# Minibinder variants against a bacterial DUF433 domain-containing protein

Target, a DUF433 domain-containing protein: MTLAIVAEFAPLEANEDGVVLVGKTRVTLDTVVAVFNQGATAEEIAYRYPSLNLADIYATIAFYLKHQAEVEAYLQQRQQQAQEVRAMNQARFDPKGLRDRLLACRTEPEAC

Starting binder: SNPAFERQIDIMFALAKDFGDRLLRITARHRGDREAIEESGTELIRETQAELGAKLARVPGATAADIQLVLDFMLDYMQSQFRKDRDAALQ

Predicted complex (target, then binder):
């Protein structure tokens, strides 16, 4: 008879943090899209990320091209959230103060 | 100006910064949920301390005394920051 033509889901699942991962691996949709937009072929992506199979890479690229506005909005929100966390942590992180406290402990152990 | 100790400080700072980022994500994800914050935060502290120990052990010229000093200091730092972030997330 003939080849059965069936609908298949994109190999994309969000983890508990809402980060979309590819092919049940730790590789993100962000990574695949970024490397694709830099001009990499699916085969080059598979070489760089050996945990991904080639079929999942092609399916991910196809999903991105078909849903480009939605995927780009998702990526922009992810970038903004990452920038917000980085900014909050940077505003409170005091490496000079931390260094001074550590050095004081080293030279004057009783102060610790 | 001990090069081994300076390398240890650089390693500790990179992990402390990464710890702070991850802790903010934990408290945002589990805001209001003391049990989830405690479980995730405690595991993050354990993982970060183990990674620090492994990296410090590889620094050429590092003394056992300096390694233990950095490990103890980092643990106290992480526990203090965890308490602050947890308490803020439960308000």

All structures and outcomes here come from computed models of the complex, and none is measured.

1. A16→L + L24→P makes a far poorer predicted binder than the starting design, which remains the parent. In the parent's first helix, A16 rests against target F93 and L24 sits among target V85, M88, N89 and R92. The candidate has no reliable docked position. Proline probably disrupts the helix while removing leucine's packing, though its effect cannot be separated from the added bulk at position 16.

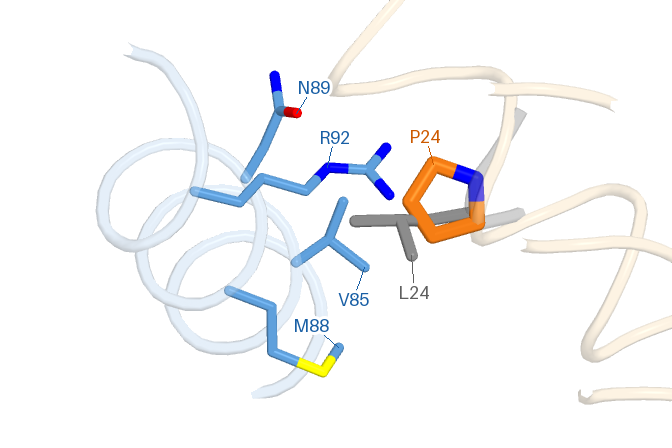
L24→P overlaid on the parent's pose by target V85, M88, N89 and R92, with the old side chain gray, the new one orange and target residues blue. Here and below, any dashes link polar atoms that lie close in one sampled model; the description keeps to bonds found in a majority of the models.

2. F5→E + D85→S is also a far poorer predicted binder, and is dropped. The parent's F5, early in helix 1, lies against target L102, L103 and R106, while its D85, in helix 3, forms a salt bridge with target R92. Removing both may loosen two separate parts of the interface, but the modelled complex is too uncertain to show this.

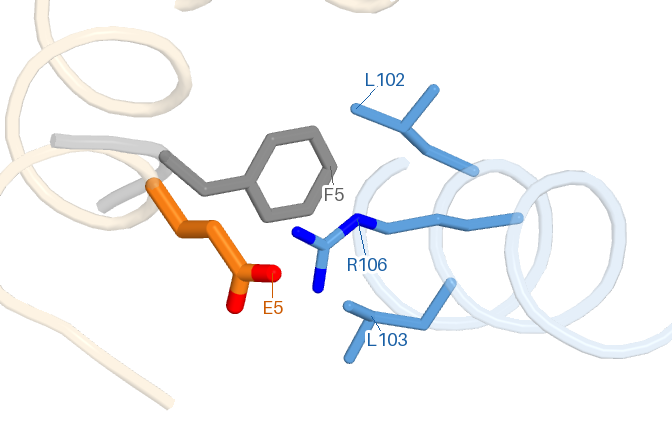
F5→E overlaid on the parent's pose, with target L102, L103 and R106.

3. With F13→E + D21→W, predicted binding is far poorer and the parent stays. Binder F13 covers target P95, L98 and R99, whereas glutamate keeps only R99, now through a salt bridge. Tryptophan at 21 holds target N89 but loses V85. A charge beside a nonpolar patch is a plausible cost, and the bulky tryptophan may contribute.

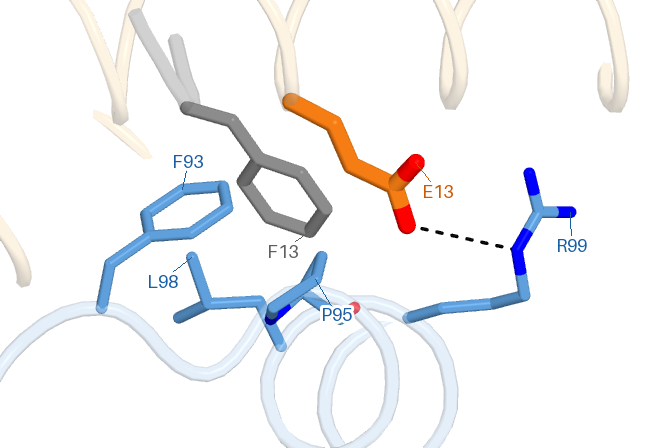
F13→E beside target F93, P95, L98 and R99.

4. N2→Y + G20→T gives a much poorer predicted binder and is set aside. The parent's N2, in a loop, only grazes target R106, while its G20, in helix 1, makes a backbone hydrogen bond to target R92. The candidate cannot be placed with confidence. Threonine may crowd a close approach that glycine permits, although neither change is tested alone.

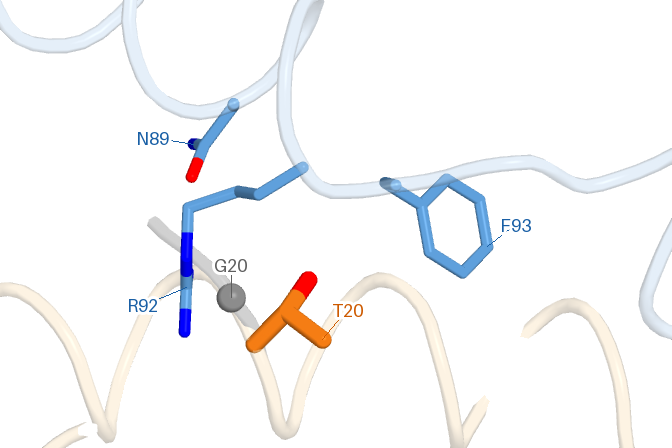
G20→T near target N89, R92 and F93.

5. F13→S + L24→M leaves predicted binding about the same and is not carried forward. Methionine reaches the same target residues as leucine: V85, M88, N89 and R92. Serine gives up the ring's packing and merely brushes target F93, P95 and L98. An aromatic side chain at binder position 13 therefore seems dispensable.

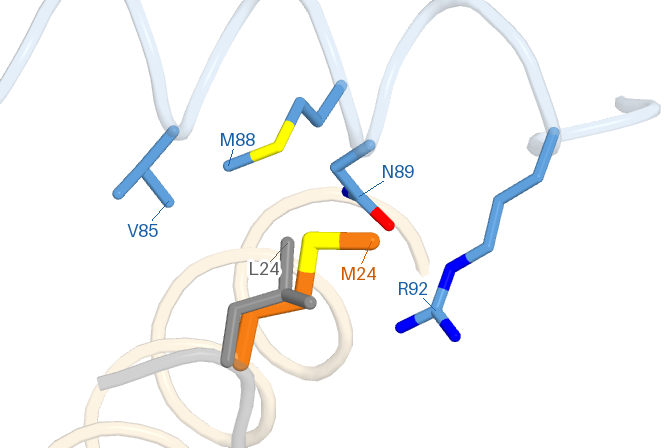
L24→M among target V85, M88, N89 and R92.

6. F13→L + R25→M is a better predicted binder and becomes the parent. Leucine keeps target P95 and L98, and binder I9 picks up target R99. Methionine retains arginine's contact with target V85 and adds target Q81, though binder K17 loses its hydrogen bond to target Q90. Both new side chains plausibly suit these largely uncharged surfaces, but the gain belongs to the pair.

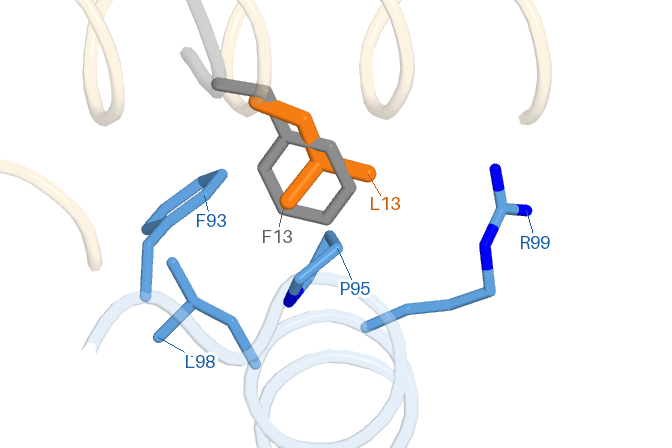
F13→L beside target F93, P95, L98 and R99.

7. L24→R + R29→E yields a far poorer predicted binder than the new parent and is dropped. Arginine at 24 loses target M88 and N89 and brings a positive charge close to target R92, a likely source of repulsion. At binder position 29, glutamate trades the salt bridge and hydrogen bond with target D17 for a salt bridge to target R78 and a backbone hydrogen bond to N15.

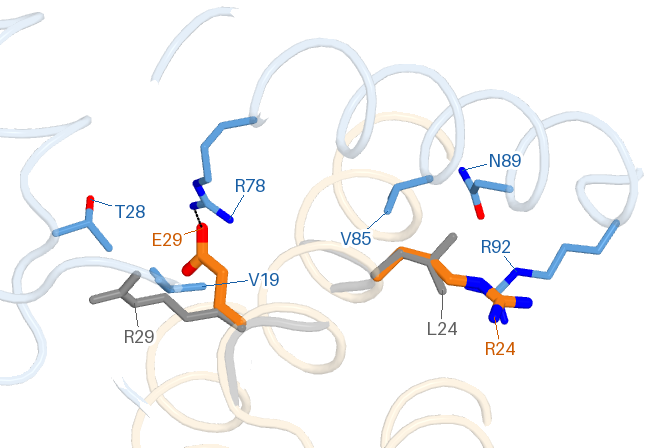
L24→R + R29→E, with the parent overlaid on the candidate's pose, near target V19, T28, R78, V85, N89 and R92.

8. F5→Q + D21→L is a comparable predicted binder, so the parent stands. Glutamine keeps target R106 but lets go of L102 and L103, and binder Q8 gains a hydrogen bond to R106 as binder D66 loses its salt bridge there. Leucine at 21 extends aspartate's contact with target N89 to V85 and R86. The gains and losses may cancel, or both positions may simply be tolerant.

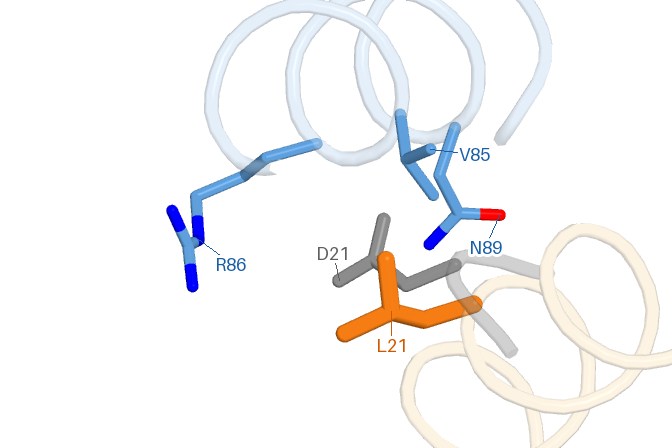
D21→L with target V85, R86 and N89.

9. After E6→L + R29→I, predicted binding is essentially unchanged, and neither change is kept. Binder position 6 loses its salt bridge to target R99. Isoleucine still lies against target D17 without arginine's polar bonds, and binder H30 now hydrogen-bonds to that aspartate. Neither salt bridge appears essential, perhaps because the neighbouring histidine partly compensates.

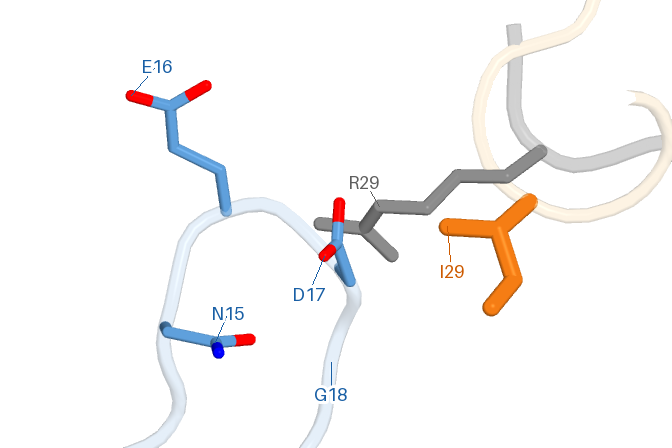
R29→I beside target N15, E16, D17 and G18.

10. F73→L + Y77→A produces a far poorer predicted binder and is discarded. From the parent's third helix, F73 meets target L98, R101 and L102, and Y77 also leans on L98. No dependable arrangement emerges for the candidate. The smaller side chains probably leave this hydrophobic face poorly covered, though which ring matters more is unresolved.

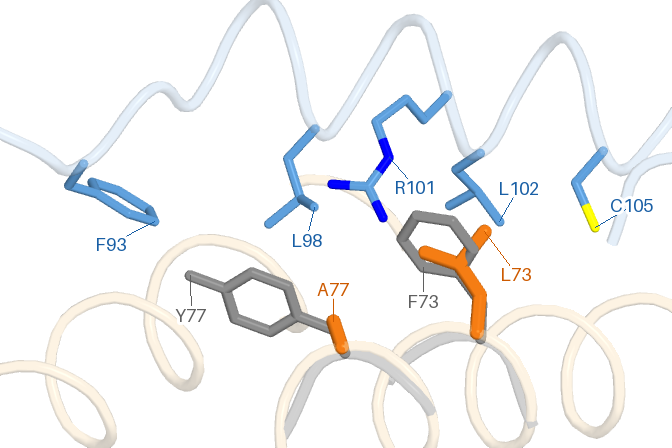
F73→L + Y77→A overlaid on the parent's pose, with target F93, L98, R101, L102 and C105.

11. The candidate with A16→L + L24→S is a far poorer predicted binder, and the parent is retained. Serine replaces leucine's packing on target V85, M88, N89 and R92 with a hydrogen bond to R92. Leucine at 16, despite its size, only skims target F93, where alanine fits closely. Lost nonpolar contact at 24 is a likely cause, but a poor fit at 16 is possible too.

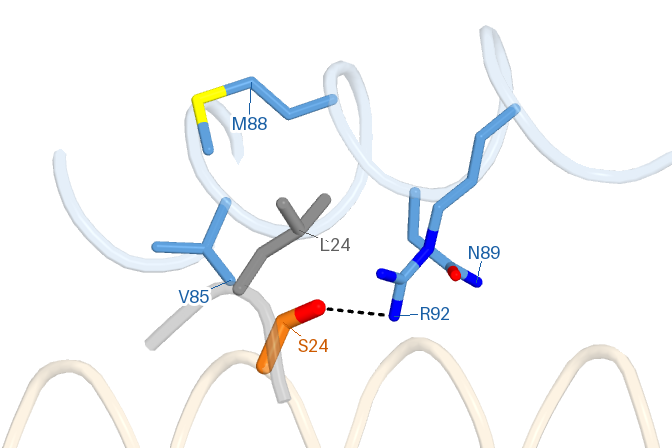
L24→S among target V85, M88, N89 and R92.

12. N2→D + D21→T is neither a better nor a poorer predicted binder, and is not adopted. Aspartate turns the binder loop's glancing contact with target R106 into a salt bridge. Threonine preserves the hydrogen bond to target N89 and shifts its packing to R86. A charge pair so near the chain end may be too mobile to add much.

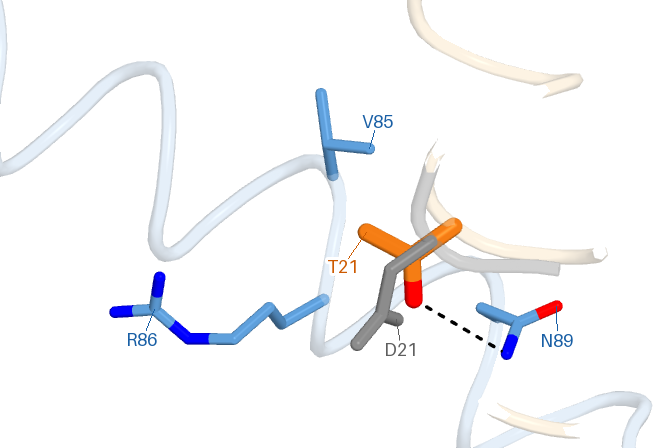
D21→T with target V85, R86 and N89.

13. L24→I + D66→N roughly matches the parent in predicted binding and does not replace it. Isoleucine fills the same site among target V85, M88, N89 and R92, suggesting that nonpolar bulk matters more there than exact shape. Asparagine in helix 3 gives up the salt bridge to target R106 at no evident cost.

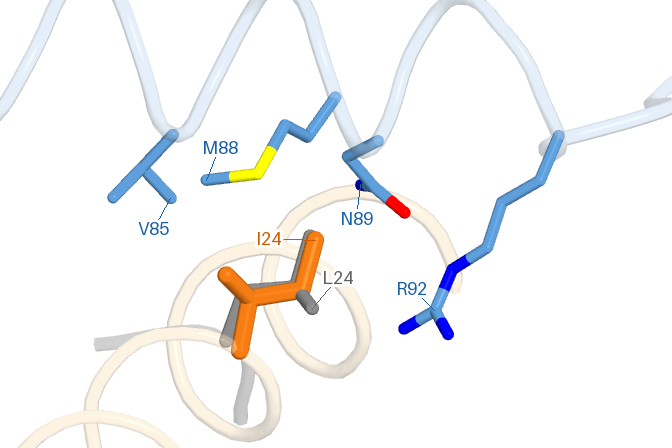
L24→I among target V85, M88, N89 and R92.

14. K17→H + Y77→W makes little difference to predicted binding, and the parent stays. Histidine keeps lysine's backbone hydrogen bond to target N89 and its contact with F93, and adds a hydrogen bond to Q90. Tryptophan reaches target F93 as well as L98. There seems to be room for both rings, but the contacts do not explain the lack of a gain.

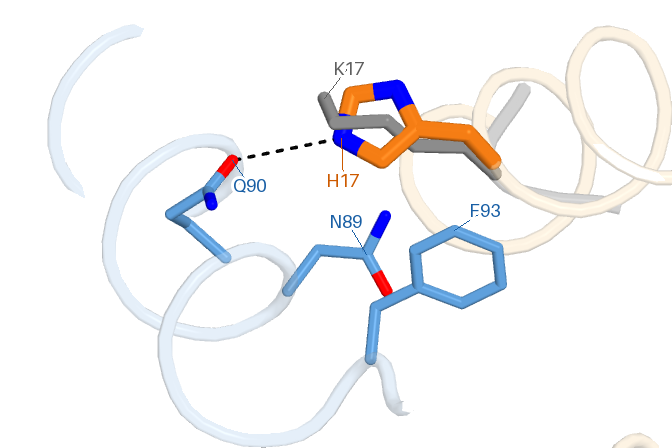
K17→H near target N89, Q90 and F93.

15. F5→D + D21→Y is about as good a predicted binder as the parent and is not kept. Aspartate exchanges packing on target L102 and L103 for a salt bridge to R106, while tyrosine spreads from target N89 across V85 and R86. Tolerance of an acid at binder position 5 hints that D85→S is the costlier change in candidate 2.

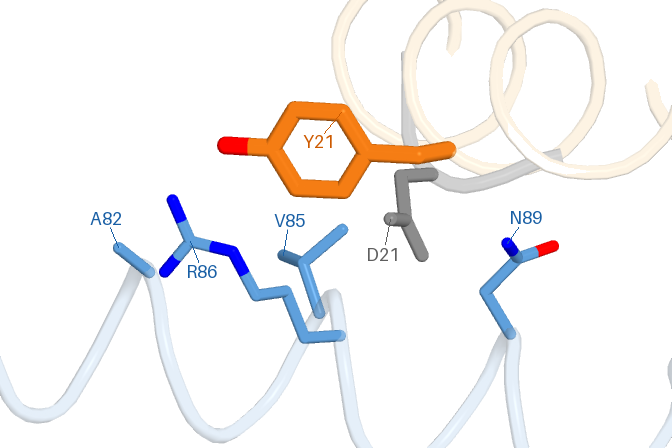
D21→Y with target A82, V85, R86 and N89.

16. E39→R + S40→R gives a better predicted binder, which takes over as the parent. Neither original residue, both in helix 2, has a steady contact with the target. Now binder R39 forms a salt bridge with target E16, and binder R40 lies against E16 and pairs with target D17. The gain probably comes from matching this acidic loop with positive charge, though each arginine's share is unknown.

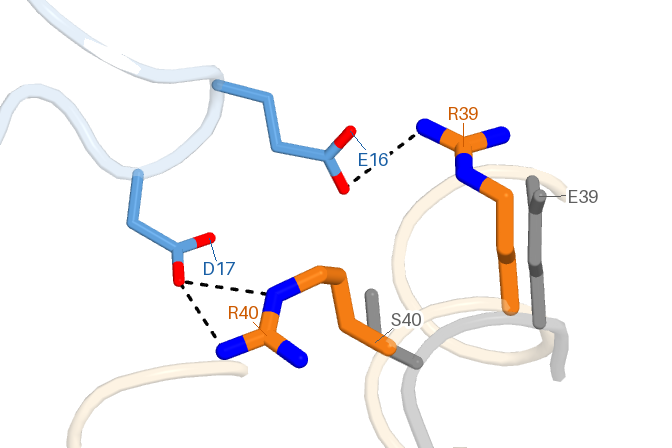
E39→R + S40→R beside target E16 and D17.

17. F5→Q + R29→F is a better predicted binder still, and both changes are carried forward. Phenylalanine gives up arginine's hydrogen bond to the backbone of target D17 and lies across D17 and G18. Glutamine again keeps only target R106, to which binder Q8 gains a hydrogen bond. Since F5→Q also appears in the neutral candidate 8, the ring at 29 may be the main contributor, but the backgrounds differ.

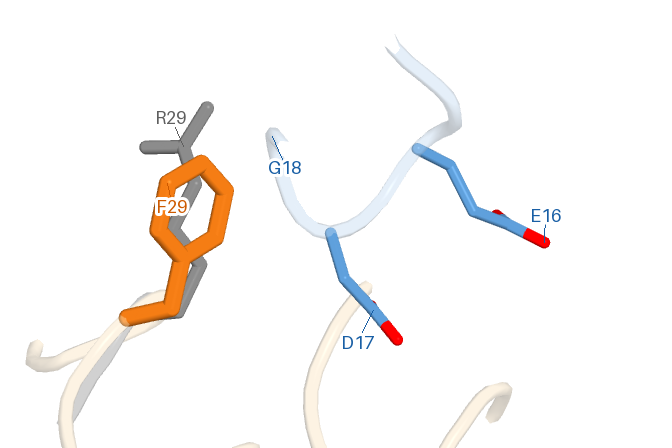
R29→F beside target E16, D17 and G18.

18. Q5→F + H30→F results in a poorer predicted binder and is dropped. Phenylalanine at 5 recovers target L102 and L103, while binder Q8 loses its bond to target R106. At 30, the new ring touches target E16 and D17 but cannot make histidine's hydrogen bonds to them. Losing those bonds is a plausible cause, although reversing position 5 may also count.

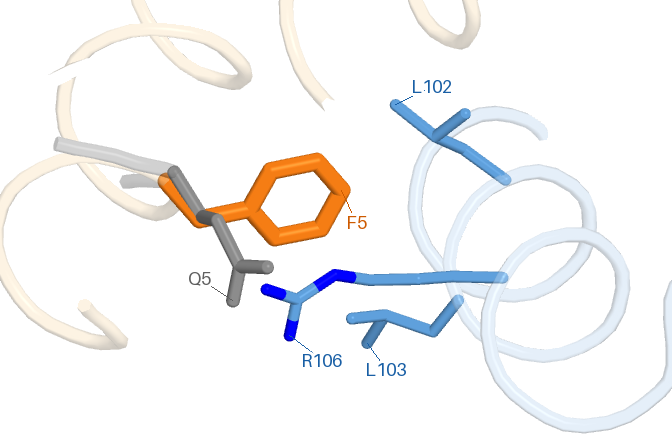
Q5→F with target L102, L103 and R106.

19. With R40→L + Q81→E, the candidate is a far poorer predicted binder, and the parent holds. Leucine loses the salt bridge to target D17 and scarcely reaches the acidic loop. In helix 3, binder Q81 rests on target R92, but glutamate makes no lasting contact despite its complementary charge. Either loss could account for the drop.

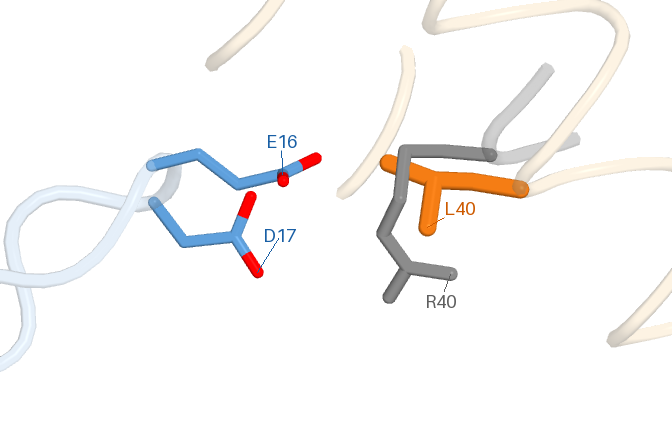
R40→L beside target E16 and D17.

The best design overall is candidate 17, a far better predicted binder than the start, with a confidently modelled interface. It carries F5→Q + F13→L + R25→M + R29→F + E39→R + S40→R.

Final sequence: SNPAQERQIDIMLALAKDFGDRLLMITAFHRGDREAIERRGTELIRETQAELGAKLARVPGATAADIQLVLDFMLDYMQSQFRKDRDAALQ

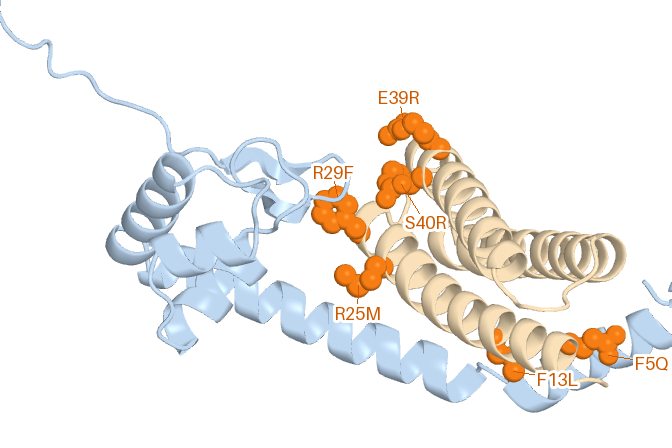
The whole final complex, with the target pale blue, the binder pale orange and side chains that differ from the start as orange spheres.

The predictions favor a binder that covers the target's helical surface with nonpolar side chains and meets its acidic loop with positive charge and hydrogen bonds. Because changes come in pairs, each single-position preference is an inference. Binder position 24 wants leucine, isoleucine or methionine against target V85, M88, N89 and R92. Aromatic rings at 73 and 77 suit the face around target L98, and L13 and M25 together suit the neighbouring surfaces. Small residues at 16 and 20 are worth keeping, as are binder Q81 and D85 beside target R92. Around target E16, D17 and G18, the favored binder residues are R39, R40, F29 and H30.

Binder positions 5 and 21 accept varied chemistry, and the salt bridges from 6 and 66 appear optional. The models argue against proline, serine or arginine at 24, glutamate at 13, shrinking both rings in helix 3, and nonpolar replacements at 30 or 40.